# Mutating a nanobody against a Bacteroidota glutaredoxin

The surface covered by this nanobody lay on a glutaredoxin from Bacteroidota. It combined a largely polar loop with neighboring helices bearing aromatic, aliphatic and charged side chains. Every structure and binding outcome described here came from computation, not experiment.

Target sequence: MRTTENEILVYYNPEQNTARQVLAYARSLVSHVHEVEYHKTRFSTTIWRHILDMLGEPDPKSLLNKAHPFYREHLKGRDFNREDILNIIIRNPDIIRAPIAIRGKRAVFCENPTDILRLGAVAA

Starting nanobody: QVQLVESGGGLAKPGGSLRLSCVATGTGGRIITLGWYRQAPGKDRELVAEILMKIFKKYADSVKGRFTISRDDAKNAVYLQMSDLKSEDTAVYYCNILAEDADAPEDLAEDYWGQGTRVTVSS

Initially, the binder's CDR1 loop placed I32 against target N87 and I90. In CDR2, L52 and F56 covered a hydrophobic patch around target F70 and I88, while binder E50 paired with target R91. CDR3 ran along target residues T41 to T46.

## Step 1: I32→L + L108→F

According to the prediction, this variant bound far worse than the starting design. Binder I32 had rested on target N87 and I90, and binder L108 on target T41, R42 and F43. Both replacements were hydrophobic, so shape may have mattered, but no reliable complex emerged.

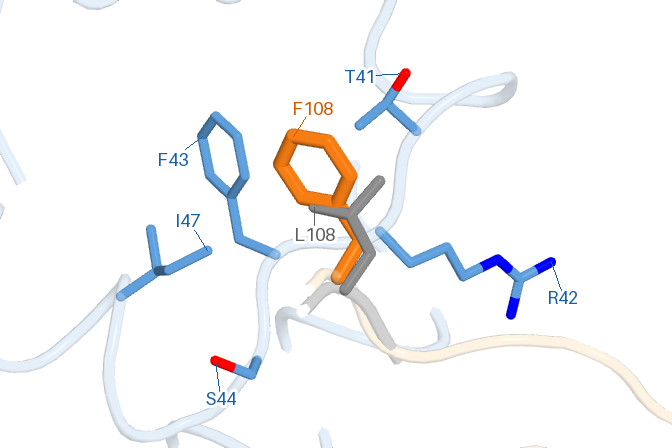
Binder L108→F beside target T41, R42 and F43, with the old side chain gray, the new one orange and target residues blue. In every panel, a dashed line is a polar contact in that particular model; the description keeps to bonds found in a majority of the models.

## Step 2: L52→P + L108→E

Once these mutations were introduced, the nanobody became a much weaker predicted binder, with no dependable placement. Binder L52 had contacted target F70, I88 and R91. Proline could have distorted CDR2, while glutamate put a charge where binder L108 had supplied nonpolar packing.

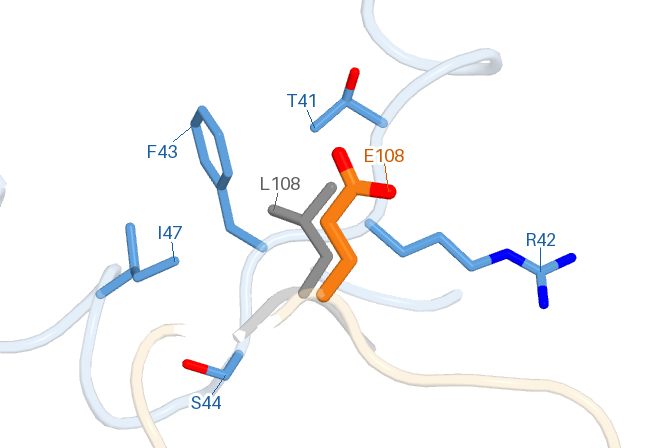
Binder L108→E near target T41, R42 and F43.

## Step 3: E100→Y + D111→L

As a result of this pair, computed affinity fell sharply. In CDR3, E100 had hydrogen-bonded to target T45, and D111 had grazed target R42. Removing both carboxylates may have cost polar interactions, although the new contacts could not be established.

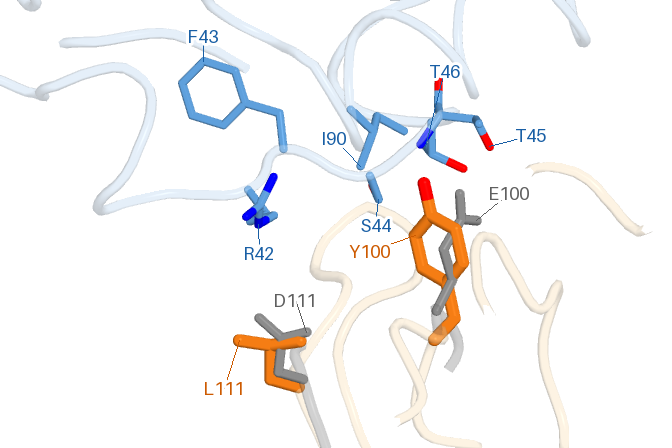
Binder E100→Y + D111→L, overlaid on the earlier pose, with target R42, S44 and T45.

## Step 4: I32→G + L52→Y

The computed verdict was a large loss. Glycine removed the side chain lying against target N87 and I90, while tyrosine added bulk near target I88 and R91. Without a trustworthy structure, neither could be singled out.

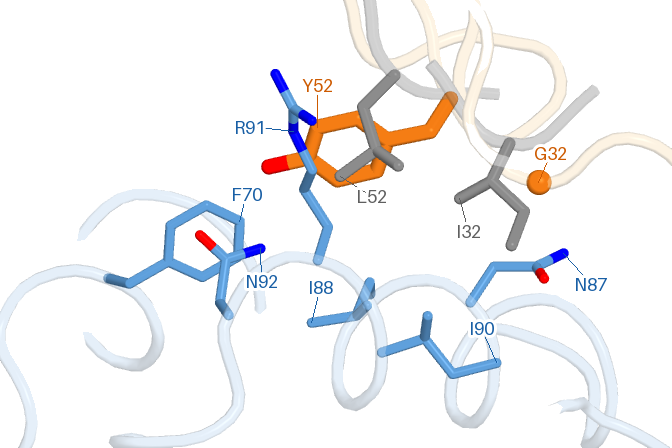
Binder I32→G + L52→Y among target N87, I88, I90 and R91.

## Step 5: L98→F + L108→V

The predicted effect was strongly unfavorable. Binder L98 had touched target R42 and R91. A ring there may have been too bulky, or valine too short to reach target F43 as binder L108 had, but the modelled complex was too uncertain to tell.

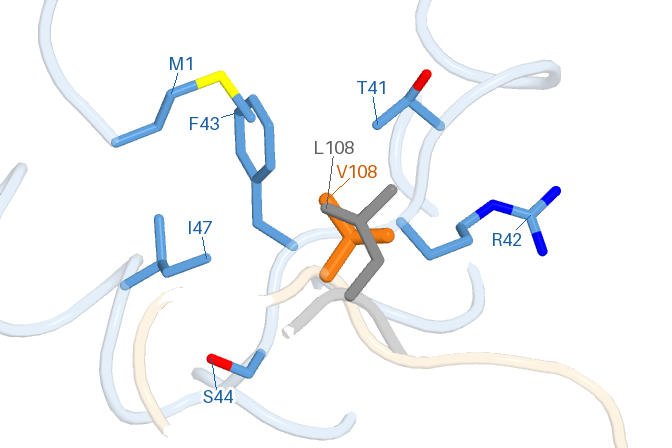
Binder L108→V beside target T41, R42 and F43.

## Step 6: L52→F + E106→Y

In this variant, modelled binding was far weaker than in the starting design. Phenylalanine put a rigid ring where leucine had met target F70, I88 and R91; binder E106, in CDR3, had only brushed target I47. No credible arrangement was found to explain the loss.

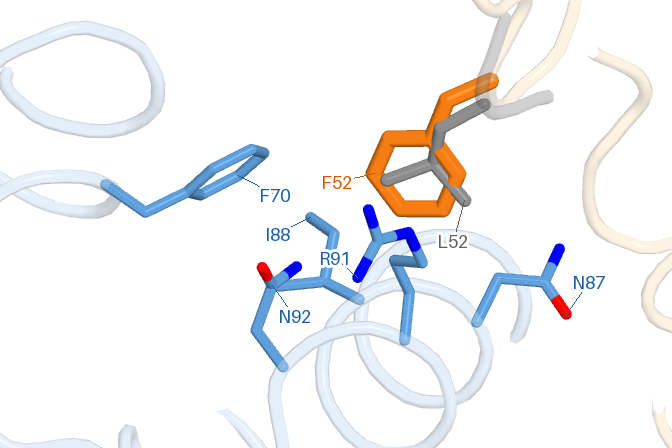
Binder L52→F near target F70, I88 and R91.

## Step 7: I32→T + L108→S

This variant was predicted to bind worse than the starting design, and its position was unresolved. Smaller hydroxyl-bearing residues replaced hydrophobic ones that had met target I90 and F43, respectively, plausibly reducing nonpolar burial.

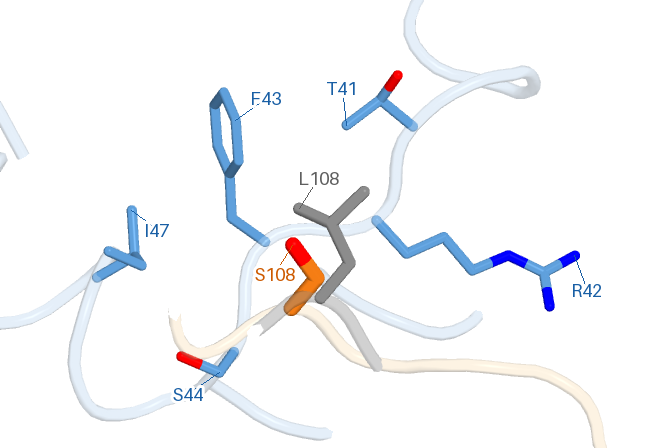
Binder L108→S alongside target T41, R42 and F43.

## Step 8: F56→M + L98→Y

With these mutations, the nanobody became a much weaker binder in the calculation and lacked a convincing placement. Binder F56 had nestled among target F70, H74, F80 and I88. Methionine may have fitted that aromatic patch poorly, or tyrosine may have crowded target R91.

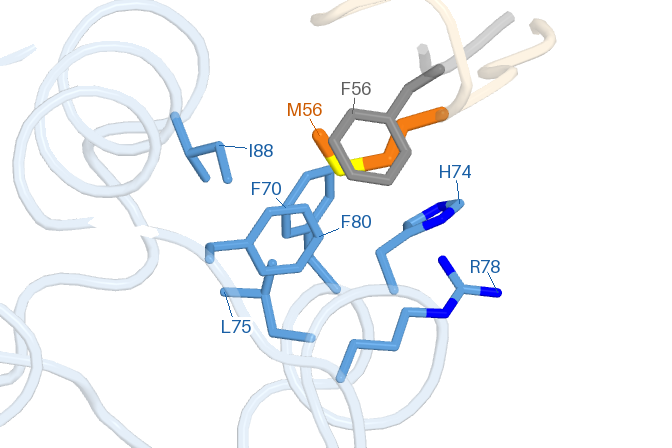
Binder F56→M among target F70, H74, F80 and I88.

## Step 9: T33→I + D111→G

Expected affinity dropped steeply after this pair. Binder T33, in CDR1, had leaned on target R91. Isoleucine removed a hydroxyl near that charge, and glycine may have loosened CDR3 near target R42, though no reliable structure supported either explanation.

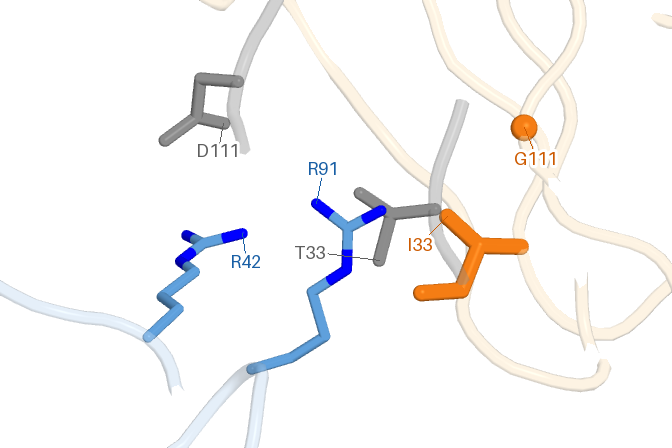
Binder T33→I + D111→G with target R42 and R91.

## Step 10: E50→A + P105→N

The prediction returned a large loss, leaving the new contacts unclear. Alanine could not preserve binder E50's salt bridge to target R91. Asparagine replaced a CDR3 proline that had touched target T46 and perhaps steadied its own backbone bond to target S44. The starting nanobody remained the best design so far.

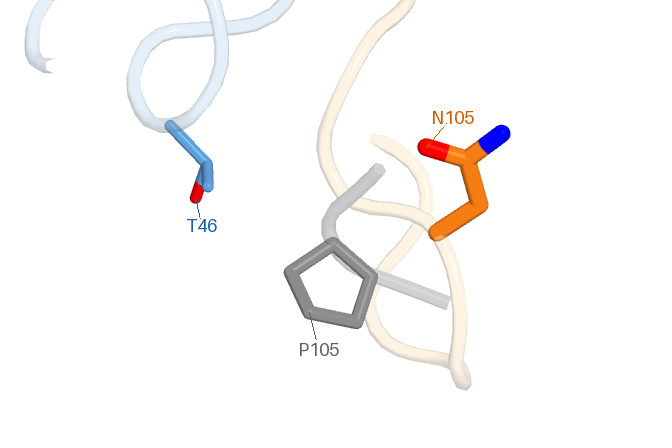
Binder P105→N, overlaid on the earlier pose, beside target T46.

## Step 11: K54→G + K58→L

The computed effect on binding was favorable. Neither CDR2 lysine had held a steady contact. Binder L58 now lay against target F70 and H74, plausibly extending hydrophobic coverage, while binder G54 skimmed target D84.

Elsewhere, binder R30 and framework Y37 gained hydrogen bonds to target N87 and R91, respectively, although binder L52 left target F70. Both mutations were carried forward, their separate contributions unknown.

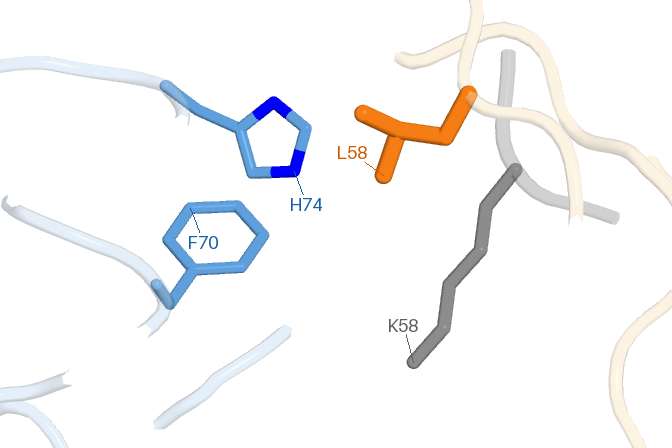
Binder K58→L beside target F70 and H74.

## Step 12: I32→F + L52→Y

Predicted binding was stronger than in the best design so far. Binder F32 still covered target N87 and I90. Binder Y52 contacted target F70, I88 and R91 and hydrogen-bonded to N92, suggesting that tyrosine suited a hydrophobic patch with a polar edge. Binder E100 lost its bonds to target T45.

Both mutations were kept. Since L52→Y had also appeared in step 4, the opposite outcomes probably reflected its partner mutation or the altered CDR2 around it.

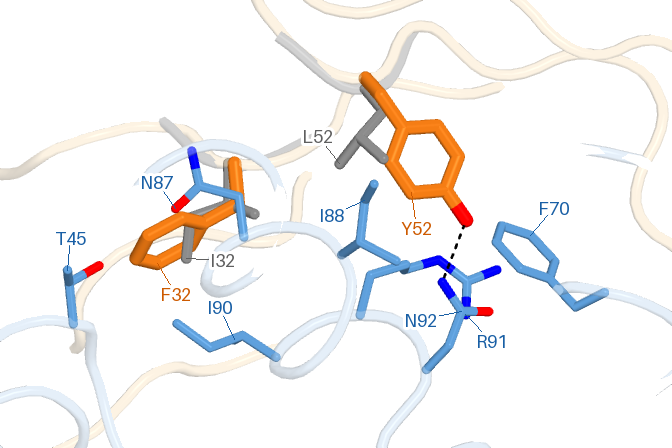
Binder I32→F + L52→Y with target F70, N87, I90, R91 and N92.

## Step 13: F32→I + A104→P

The model had this variant binding better than the best design so far. Restored binder I32 met the same target residues, N87 and I90, and binder E100 regained its hydrogen bonds to target T45. Binder P104 made no lasting contact but might have stiffened CDR3. Both mutations were retained, and either could have been responsible.

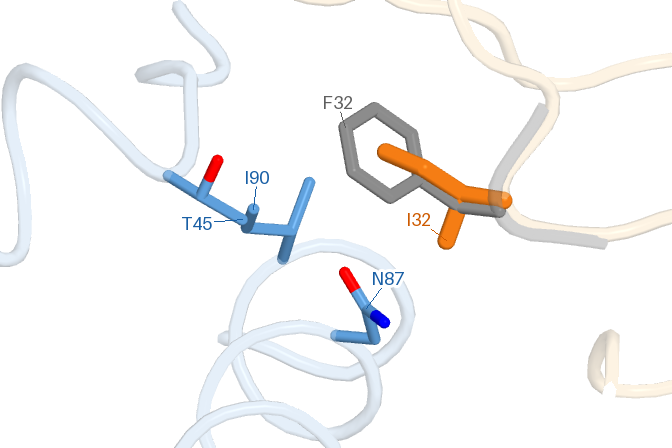
Binder F32→I near target T45, N87 and I90.

## Step 14: Y52→W + F56→S

These mutations made the nanobody a far weaker predicted binder. Tryptophan preserved packing but lost the hydrogen bond to target N92. Serine gave up binder F56's contacts with target H74, L75, F80 and I88, probably leaving hydrophobic surface uncovered.

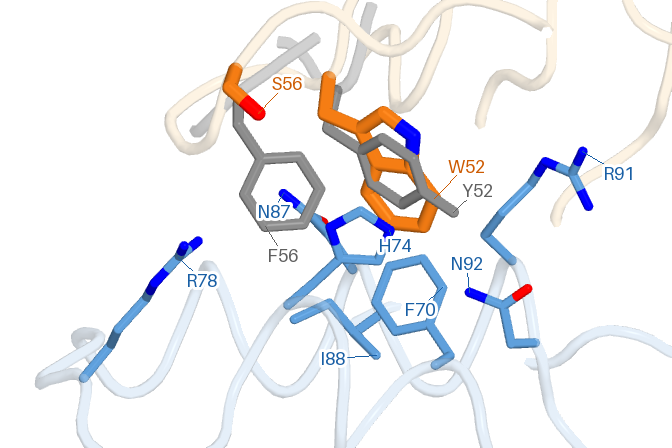
Binder Y52→W + F56→S with target F70, H74, I88 and N92.

## Step 15: R30→Y + I55→M

Computed affinity decreased with this pair. Binder R30, in CDR1, had hydrogen-bonded to target T45 and N87; tyrosine touched both but bonded only to N87. In CDR2, I55 had come to rest against target F80, D84 and I88, whereas the more flexible methionine found no stable contact.

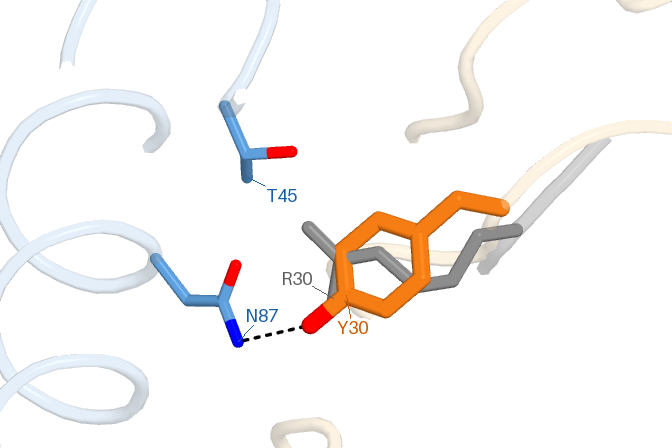
Binder R30→Y beside target T45 and N87.

## Step 16: Y52→F + D111→G

The modelled verdict was a heavy loss, with no dependable complex. Phenylalanine lacked the hydroxyl for bonding to target N92, and glycine eliminated the salt bridge that binder D111 by then formed with target R42. Either polar link could have mattered.

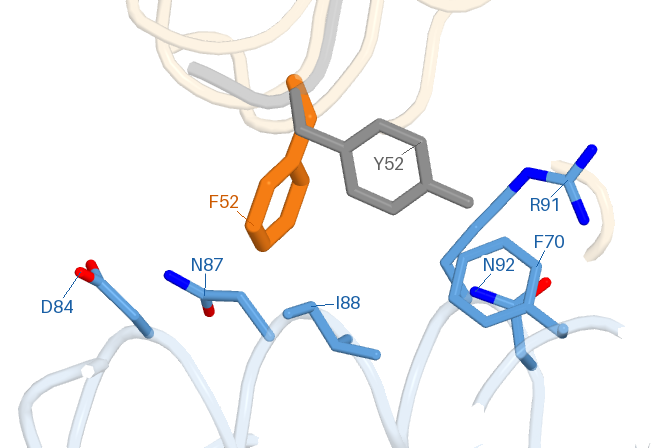
Binder Y52→F, overlaid on the earlier pose, near target F70, R91 and N92.

## Step 17: E50→Y + E100→S

The expected effect on binding was very unfavorable. Binder Y50 still touched target R91 but could not pair with its charge. Binder S100 kept hydrogen bonding to target T45 but lost the bond to its backbone. Glutamate's charge and reach may both have been useful.

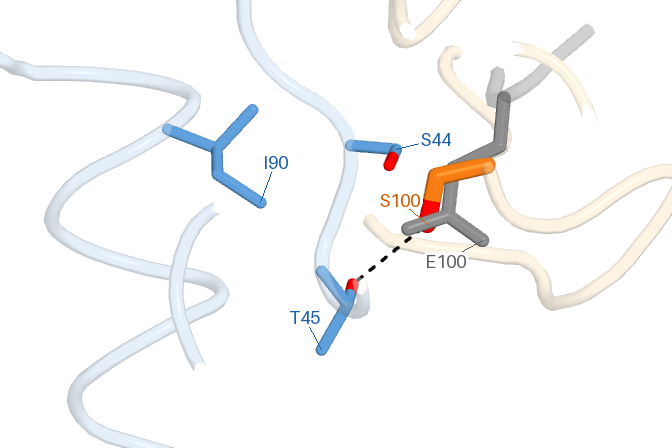
Binder E100→S beside target S44, T45 and I90.

## Step 18: R30→S + E100→L

Here, predicted binding was weaker than in the best design so far. Binder S30 no longer engaged target T45 or N87. Binder L100 stayed against target S44, but its nonpolar side chain could not hydrogen-bond to target T45. Packing alone apparently did not compensate.

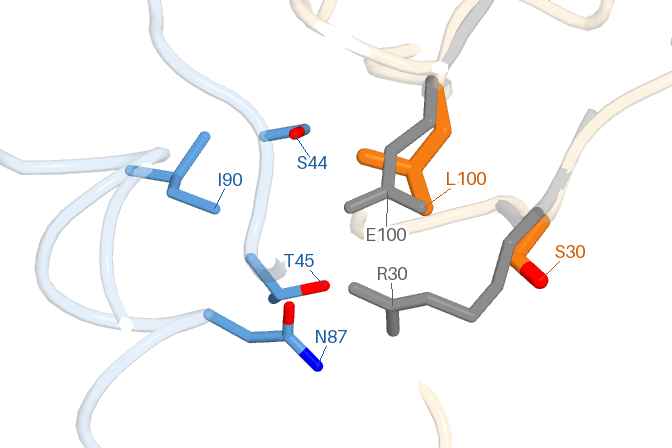
Binder R30→S + E100→L with target S44, T45 and N87.

## The resulting design

The overall best came from step 13 and was predicted to bind far better than the start. It carried L52→Y + K54→G + K58→L + A104→P.

Final sequence: QVQLVESGGGLAKPGGSLRLSCVATGTGGRIITLGWYRQAPGKDRELVAEIYMGIFKLYADSVKGRFTISRDDAKNAVYLQMSDLKSEDTAVYYCNILAEDADPPEDLAEDYWGQGTRVTVSS

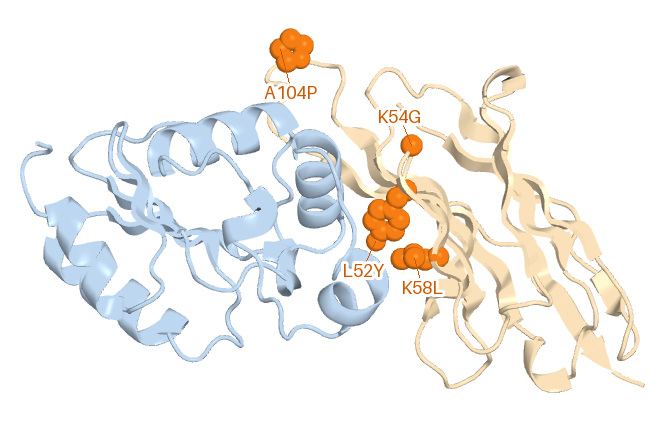
The whole final complex, with the target pale blue, the binder pale orange and side chains differing from the start as orange spheres.

## What this target wanted

Because mutations came in pairs, preferences at individual positions remained inferences. The predictions favored hydrophobic binder residues I55, F56 and L58 over target F70, H74, F80 and I88, with binder Y52 adding both a ring and a hydrogen bond to target N92. Aliphatic binder residues I32, L98 and L108 supplied packing around target I90, R91 and F43, although phenylalanine was also accommodated at binder position 32.

Around that packing, the predictions favored matched polar partners: acidic binder E50 and D111 opposite target R91 and R42, binder E100 bonding to target T45, and binder R30 reaching target T45 and N87. The CDR3 backbone also bonded to target R42 and S44. The predictions disfavored variants that removed these charged side chains, put small or polar residues at the hydrophobic positions, or replaced binder L108, even with another nonpolar residue.